# A nanobody against a Bacilli dGTP triphosphohydrolase

The target is a deoxyguanosinetriphosphate triphosphohydrolase from Bacilli, possibly just one domain of it: MAYKDEQLHEEKVFKDPVHRYVHVRDRVIWDLVGTKEFQRLRRIKQLGTSFLTFHGAEHSRLNHSLGVYEIVRRILINFEDRPKWNQEERLLCLCAALLHDLGHGPFSHSFEKVFKLDHEEFTRQIILGDTEVHQVLSKVSEGFPQKVADVINKTYHDNW

The starting binder is a nanobody of 122 residues: QVQLQESGGGSVQAGGSLTLSCAASGYTDGIEGMGWFRQAPGKENEGVAAILVDAGATTYADSVKGRFTISRDNAKDTVYLRMNSLKPEDTAIYYCASIAYDPGTGEFYDYWGQGTQVTVSS

A model of the two together, with the target as the first chain:
């Protein structure tokens, strides 16, 4: 069985106070969530303080990335009535959504002046570099990391 | 908590090369980013290069792209700035900086070295 077609024997569900529940069935997606490059986003807060207020929910970059992934997953389900669903194209959309925020760093005021403007470049370097994310994406197909980077650049480039 | 020590500064003629080192010590487990900043006489502090520790992703100021390379020793808490094709405009005090997560407060904090002088003569 090809790696891109592997599914988890039990669906994994993440609780997200903003997006409700995030559903993961694909081995590829689960393995990406577990990478060190993705997991570091847990410590990086979204801009603004509203997530700290009334409900106590965390609004990390990890939670944001999972939320965007889930929104795309739900959209793709609505288009599944076509019998020619291409798994690699589906994964491309899902991986791009999951990984679009990957390049955000733990910025202080001093670092923001130089480094905040290149979040898209950081994301590309992580996807294409010597990383756990790249290793997972490369198992989907030979050119898949580049395809994911390209989709992110076209679709998610206005991350500010 | 995090202490940074720069080394490798000095004087060089235009077109020359230098490599700066920055060793981190103390509580280094929380370091997620390291970088180099510089301040020339009468000018504001500017960012030169930075690296994300776990991911290895790098960024550079436009003025140094293609000439400077930031790298990190994975086995050590040390970053390097290799500076090639140096210009008189690169003359400055170079500071190493790090960004570290504190699990006690849930915040990131900046730590700075004392700086090392780089002088590029015509």
């Amino acid at each position: 069985m090809a790696y891109k077609d592997e599914q988890l024997h039990e669906e994994k569900v993440f609780k997200d106070p903003v997006h409700r529940y995030v559903h993961v069935r694909d081995r590829v997606i689960w393995d990406l969530v577990g990478t060190k490059e993705f997991q570091r986003l847990r410590r990086i807060k979204q801009l603004g303080t509203s997530f700290l207020t009334f409900h106590g929910a965390e609004h990390s970059r990890l939670n944001h990335s999972l939320g965007v992934y889930e929104i795309v997953r739900r959209i793709l389900i609505n288009f599944e009535d076509r019998p020619k669903w291409n798994q690699e194209e589906r994964l491309l959309c899902l991986c791009a959504a999951l990984l679009h925020d990957l390049g955000h760093g733990p910025f202080s005021h001093s670092f923001e002046k130089v480094f905040k403007l290149d979040h898209e470049e950081f994301t590309r370097q992580i996807i294409l570099g010597d990383t756990e994310v790249h290793q997972v994406l490369s198992k989907v197909s030979e050119g898949f990391p580049q395809k994911v980077a390209d989709v992110i650049n076209k679709t998610y480039h206005d991350n500010w | 908590q995090v202490q940074l020590q720069e080394s490798g500064g000095g004087s060089v003629q235009a077109g020359g090369s230098l490599t700066l080192s920055c060793a981190a010590s103390g509580y280094t487990d929380g370091i997620e980013g390291m970088g180099w900043f510089r301040q020339a006489p009468g000018k504001e502090n500017e960012g030169v290069a930075a690296i994300l520790v776990d991911a290895g992703a790098t960024t550079y100021a436009d003025s140094v792209k293609g000439r400077f390379t930031i790298s990190r020793d994975n086995a050590k808490d040390t970053v390097y700035l290799r500076m090639n094709s140096l210009k008189p405009e690169d003359t400055a005090i170079y500071y190493c900086a790090s960004i570290a997560y504190d699990p006690g407060t849930g915040e990131f904090y900046d730590y700075w070295g004392q700086g090392t002088q780089v002088t590029v003569s015509s």

The site has a hydrophobic face and a charged edge. The face is formed by target loop residues P106, F107 and F115, together with F111, V114, F122 and I126 from helices. The nanobody covers it with CDR2, part of CDR3 and the framework residue F37. At the edge, target R43 and K45 form salt bridges with binder E32 and E107, respectively.

All structures here are computer models, and every effect on binding is predicted from them, with nothing measured. Numbering is sequential along each chain, so the nanobody positions follow no antibody scheme. Each round mutates the current lead, the best design so far, and is compared with it.

## CDR2 and the F122 helix

The first round puts T59L into the starting design, and the change is predicted to impair binding. Binder T59, in CDR2, rests against target F115 and F122. Leucine might seem a natural partner for two aromatic rings, but the mutant cannot be placed on the target with confidence. The position may depend on threonine's compact shape or its hydroxyl, and leucine has neither.

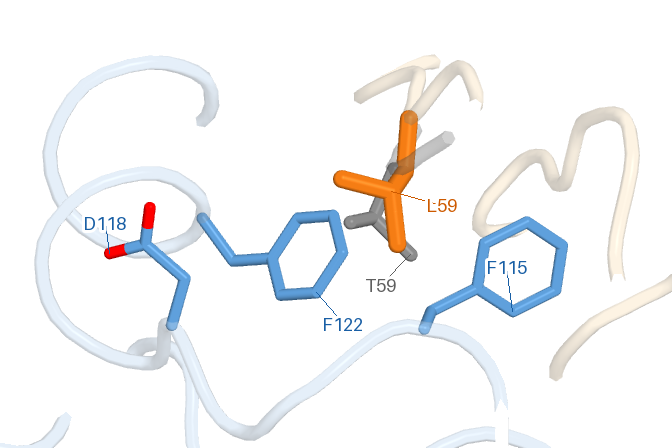
T59L beside target F115, D118 and F122, with the old side chain in gray, the new one in orange and the target's residues in blue. Here and below, any dashes link polar atoms that lie close in one sampled model; a bond that most other predictions lack is treated as absent in the text.

For the A57H variant, the modelled interface binds worse. Binder A57, also in CDR2, lies against target F122 and Q125, and its neighbor T58 makes a backbone hydrogen bond to that same glutamine. The histidine mutant has no reliable binding mode. I suspect the loop runs too close to the helix here to admit a ring in place of a methyl group.

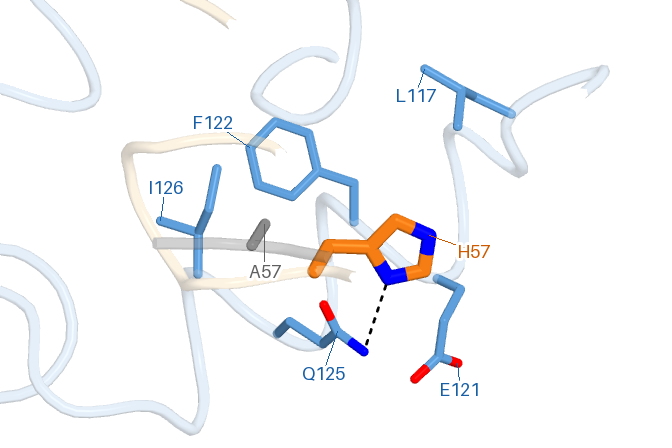
A57H with target L117, E121, F122, Q125 and I126.

## CDR3, R43 and the P106 loop

As a result of F108D, predicted affinity is lost. Binder F108, in CDR3, leans on target R43 and P106, and with aspartate there the model finds no convincing complex. A carboxylate could in principle pair with the arginine, but R43 already has binder E32 as a partner. A broad ring that can cover both the arginine and the proline is probably worth more than another charge.

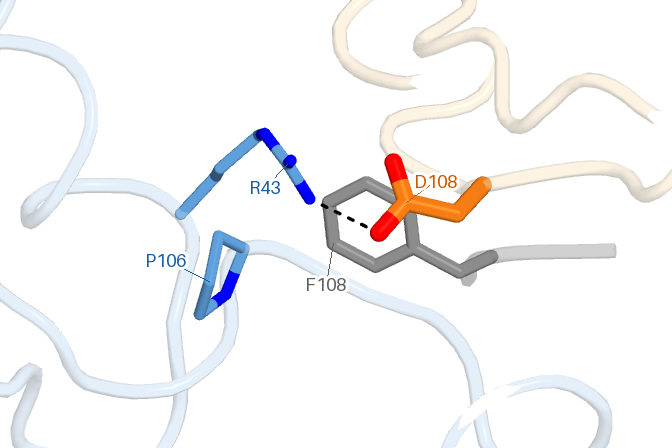
F108D with target R43 and P106.

Next, Y101Q comes out about equivalent to the current lead in predicted binding. Binder Y101 also packs against target R43 from CDR3, and glutamine keeps that contact. Aromatic character thus seems dispensable at this position, although glutamine brings no advantage and the lead keeps its tyrosine.

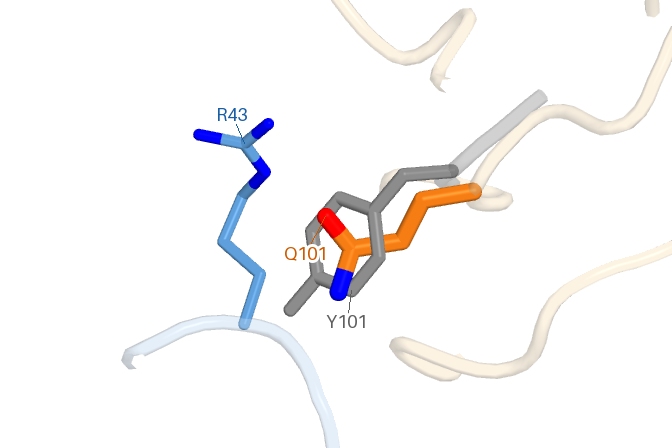
Y101Q with target R43.

Swapped into the current lead, I99V leaves predicted binding essentially unaltered. Binder I99, in CDR3, touches target F107, whereas the valine touches P106 and F111. One hydrophobic contact appears to be traded for others of similar value, so the patch can evidently accommodate either β-branched side chain. Isoleucine stays.

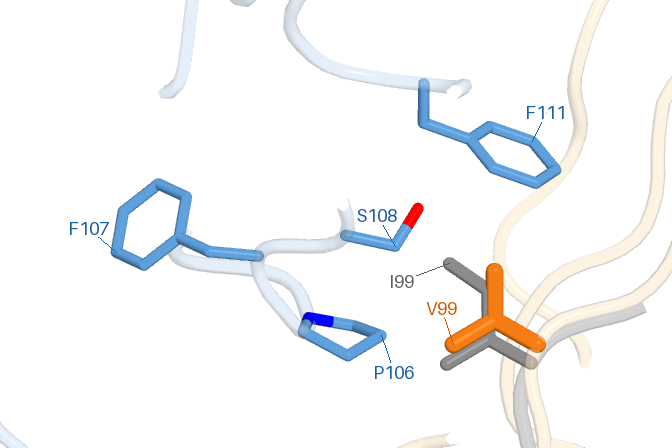
I99V with target P106, F107, S108 and F111.

## Around F122 and S108

The L52V variant is expected to bind worse. Binder L52 reaches from CDR2 to target F122, and with valine the nanobody's placement becomes uncertain. Valine is still hydrophobic, but it is shorter and branches closer to the backbone. My reading is that this position needs leucine's reach as well as its nonpolar surface.

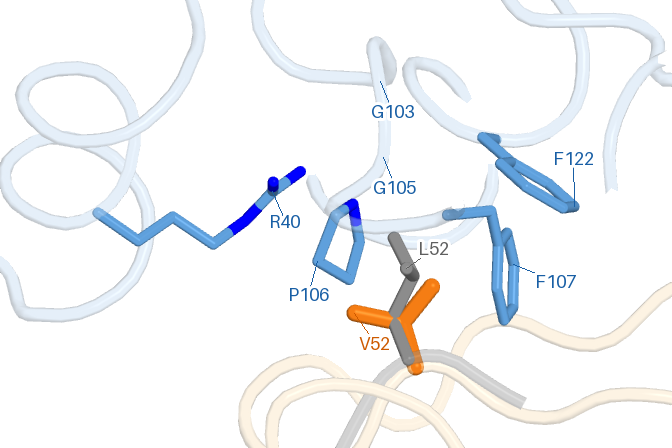
L52V with target R40, G103, G105, P106, F107 and F122.

With D110S, predicted affinity is neither clearly gained nor lost. Binder D110, near the end of CDR3, hydrogen bonds to target S108. Serine gives up that bond and only grazes S108 and F111. Elsewhere, binder L52 picks up target P106 and binder T59 picks up target L117. Those contacts may offset the loss, or the aspartate's bond may have been worth little. The mutation is not kept.

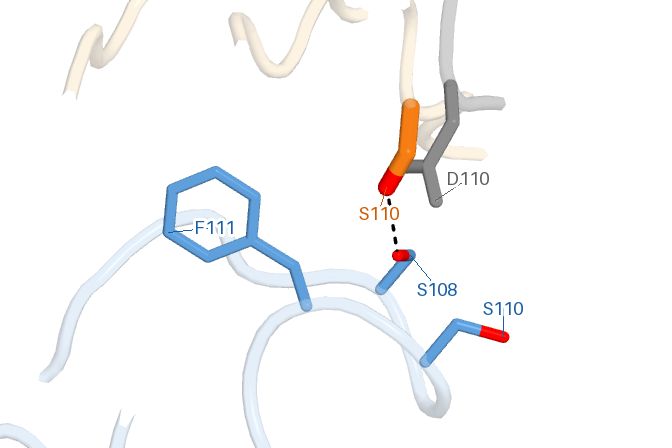
D110S with target S108, S110 and F111.

Against the current lead, A57L is weaker in the prediction. Alanine's snug contact with target F122 and Q125 gives way to a complex that cannot be modelled reliably. Leucine is nonpolar and histidine fairly polar, yet both do worse than alanine, which points to size as the likely problem.

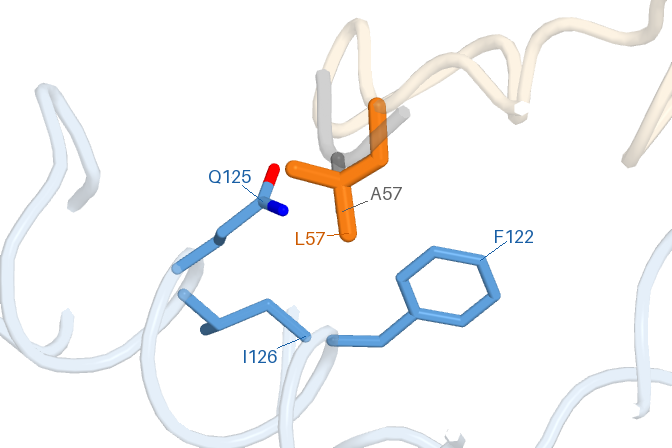
A57L with target F122, Q125 and I126.

Introducing D110E boosts predicted binding. Where aspartate hydrogen bonds only to target S108, glutamate bonds to both S108 and S110, adds a bond to the backbone of S110, and packs against S108. The charge is the same, so the benefit plausibly comes from the extra methylene, which carries the carboxylate within reach of both serines. That also fits the serine result: a weakly engaged residue costs little to shorten, but can gain by growing. The D110E design becomes the current lead.

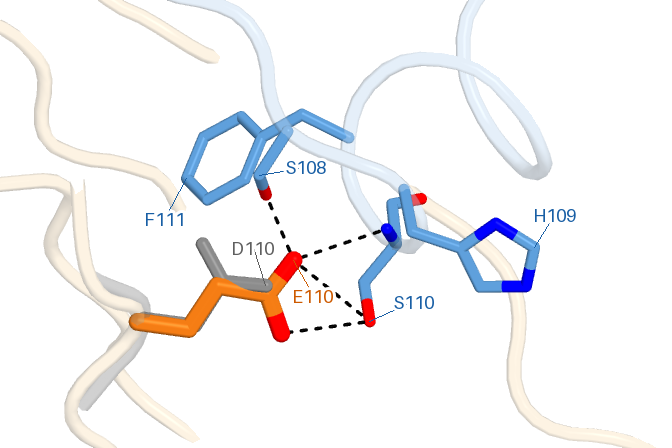
D110E with target S108, H109, S110 and F111.

## The hydrophobic face

For I99Y, made on this new lead, the interface is predicted to bind worse. Binder I99 now sits against target P106 and S108, while tyrosine contacts P106, F107 and F111. That looks like respectable aromatic packing, and the contacts alone do not explain the loss. Since valine is tolerated, the site may simply suit a compact aliphatic group better than a large ring bearing a hydroxyl.

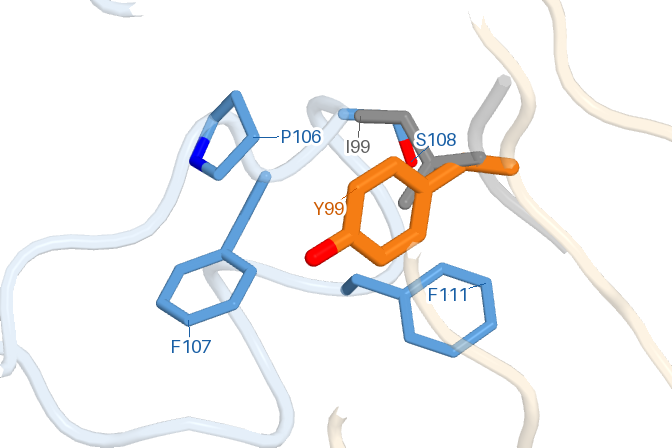
I99Y with target P106, F107, S108 and F111.

L52S brings a large loss of predicted affinity. The leucine that packs on target F122 becomes a small polar residue, and no credible bound arrangement emerges. Valine shortens this side chain, while serine shortens it further and removes its hydrophobic character too. Both results suggest that the position needs enough hydrocarbon to fill the space beside the phenylalanine.

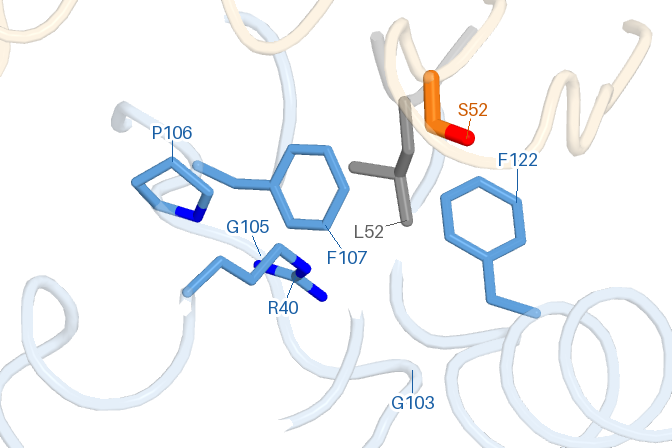
L52S with target R40, G103, G105, P106, F107 and F122.

Compared with the current lead, A57F is predicted to be far weaker. A phenyl ring next to target F122 might promise stacking, but where alanine fits against F122 and Q125, phenylalanine leaves the binding mode unresolved. Histidine, leucine and phenylalanine differ in chemistry and share mainly their bulk, so lack of room remains the simplest inference.

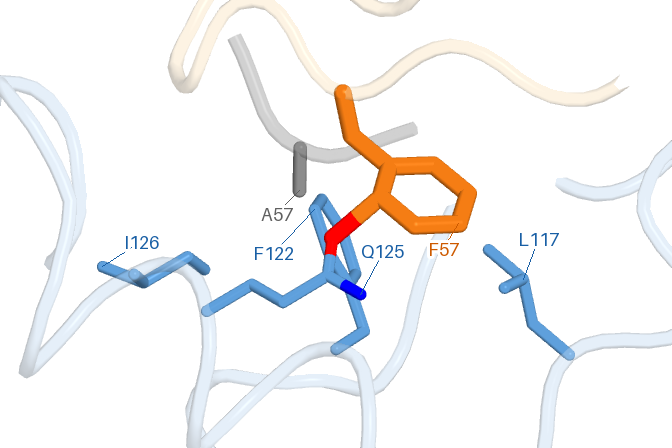
A57F with target L117, F122, Q125 and I126.

Placed in the current lead, T59F severely impairs predicted binding. Binder T59 packs against target F122 in this lead, and the phenylalanine mutant yields no trustworthy model of the complex. As with leucine, a larger hydrophobic residue does not profit from the aromatic surroundings. Crowding, loss of the hydroxyl or both could be responsible.

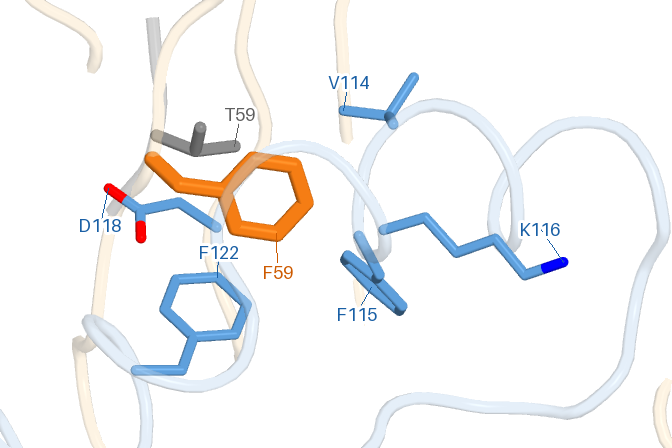
T59F with target V114, F115, K116, D118 and F122.

## CDR1 and CDR2 along the P106 to L117 stretch

The G35R variant binds far worse in the prediction. Binder G35, at the end of CDR1, only just brushes target F111, and with arginine the nanobody has no well-defined position on the target. So light a contact need not mean there is usable space. Binder F37, A50 and A97 already surround F111, and a long, charged side chain would probably have to force its way into that nonpolar cluster.

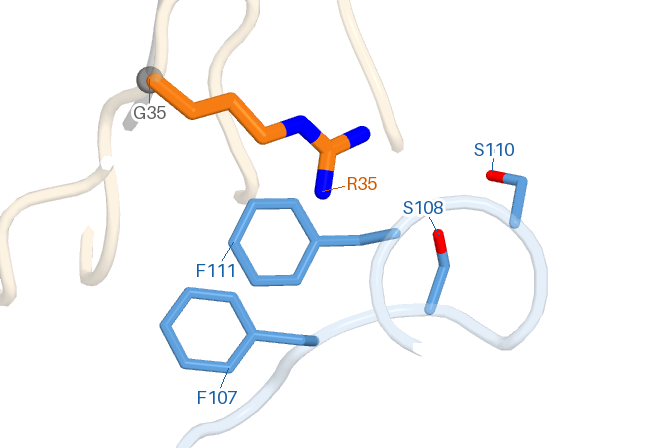
G35R with target F107, S108, S110 and F111.

As a result of G33T, a great deal of predicted affinity is gained. Binder G33, also in CDR1, makes only glancing contact with target P106. Threonine hydrogen bonds to the P106 backbone and packs against F107 and F111. Its two groups suit this spot, with a hydroxyl for the proline's carbonyl and a methyl for the aromatic rings, and it probably fills a gap that glycine leaves open.

The rest of the interface adjusts too. Binder E32 gains a salt bridge to target R40, binder L52 reaches target F107, and binder T59 hydrogen bonds to the backbone of target K116. Binder E110 loses its bond to the backbone of target S110 but keeps those to the serine side chains. The improvement may therefore reflect better seating overall as well as the threonine's own contacts. G33T joins D110E in the current lead.

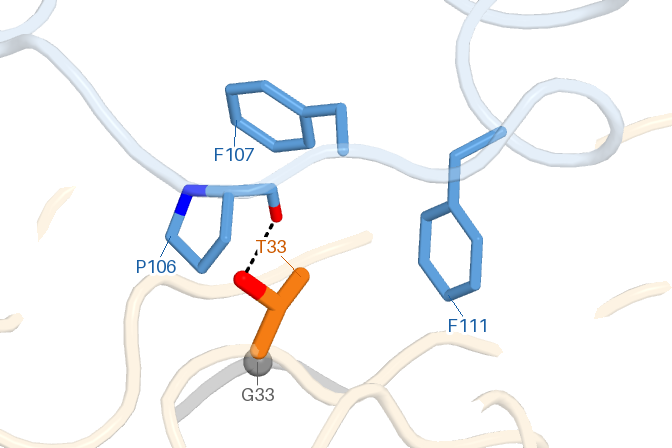
G33T with target P106, F107 and F111.

Set against that lead, T59D is far weaker in predicted binding. Threonine now packs on target F115 and F122 and bonds to the K116 backbone. Aspartate keeps F122 and finds the backbone of target L117, but loses the F115 contact and the K116 bond. Holding a charge beside aromatic rings is probably costly as well. Taken with leucine and phenylalanine, this suggests that the position prefers a small, neutral residue that can both pack and hydrogen bond. Threonine is retained.

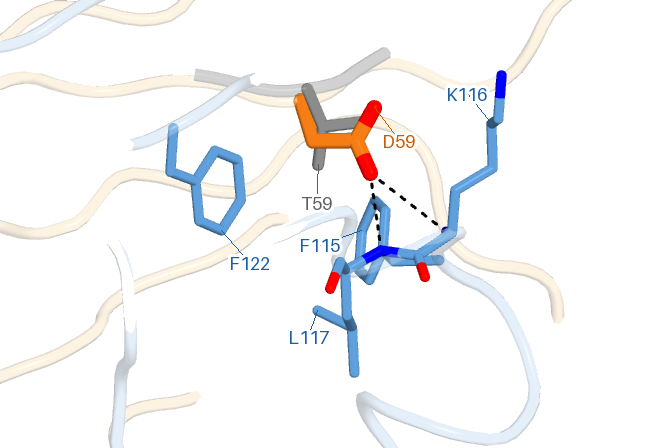
T59D with target F115, K116, L117 and F122.

## What the target wants from a binder

The best design overall carries G33T and D110E and is predicted to bind far better than the start, although its modelled interface is only moderately confident.

Its sequence is: QVQLQESGGGSVQAGGSLTLSCAASGYTDGIETMGWFRQAPGKENEGVAAILVDAGATTYADSVKGRFTISRDNAKDTVYLRMNSLKPEDTAIYYCASIAYDPGTGEFYEYWGQGTQVTVSS

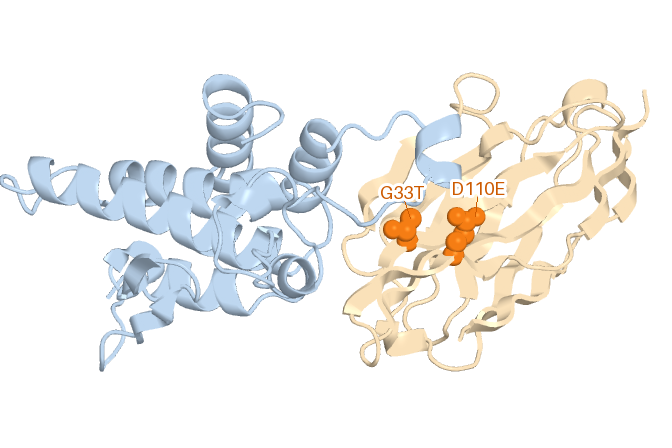
The final complex, with the target in pale blue, the binder in pale orange and the side chains that differ from the start as orange spheres.

The predictions favor closely fitted cover over the target's hydrophobic face, from P106 and F107 through F111 and F115 to F122. On the binder, that means leucine at 52 for reach, alanine at 57 where space seems tight, threonine at 59, and isoleucine or valine at 99. Binder F37, A50 and A97 also pack on this face, though their preferences are untested.

At the charged edge, the models favor phenylalanine over aspartate at binder 108, and accept tyrosine or glutamine at 101. The untested binder E32 and E107 supply the salt bridges to target R40, R43 and K45. The predicted gains come from modest extensions that combine packing with hydrogen bonds: threonine at binder 33 for the target's P106 backbone and neighboring rings, and glutamate at binder 110 for target S108 and S110.

The predictions argue against bulk at binder 57, 59 and 99, against shortening L52, and against arginine at 35 or aspartate at 59. Despite its many aromatic residues, this surface appears to reward a side chain of the right length and shape more than one that is simply larger or more hydrophobic.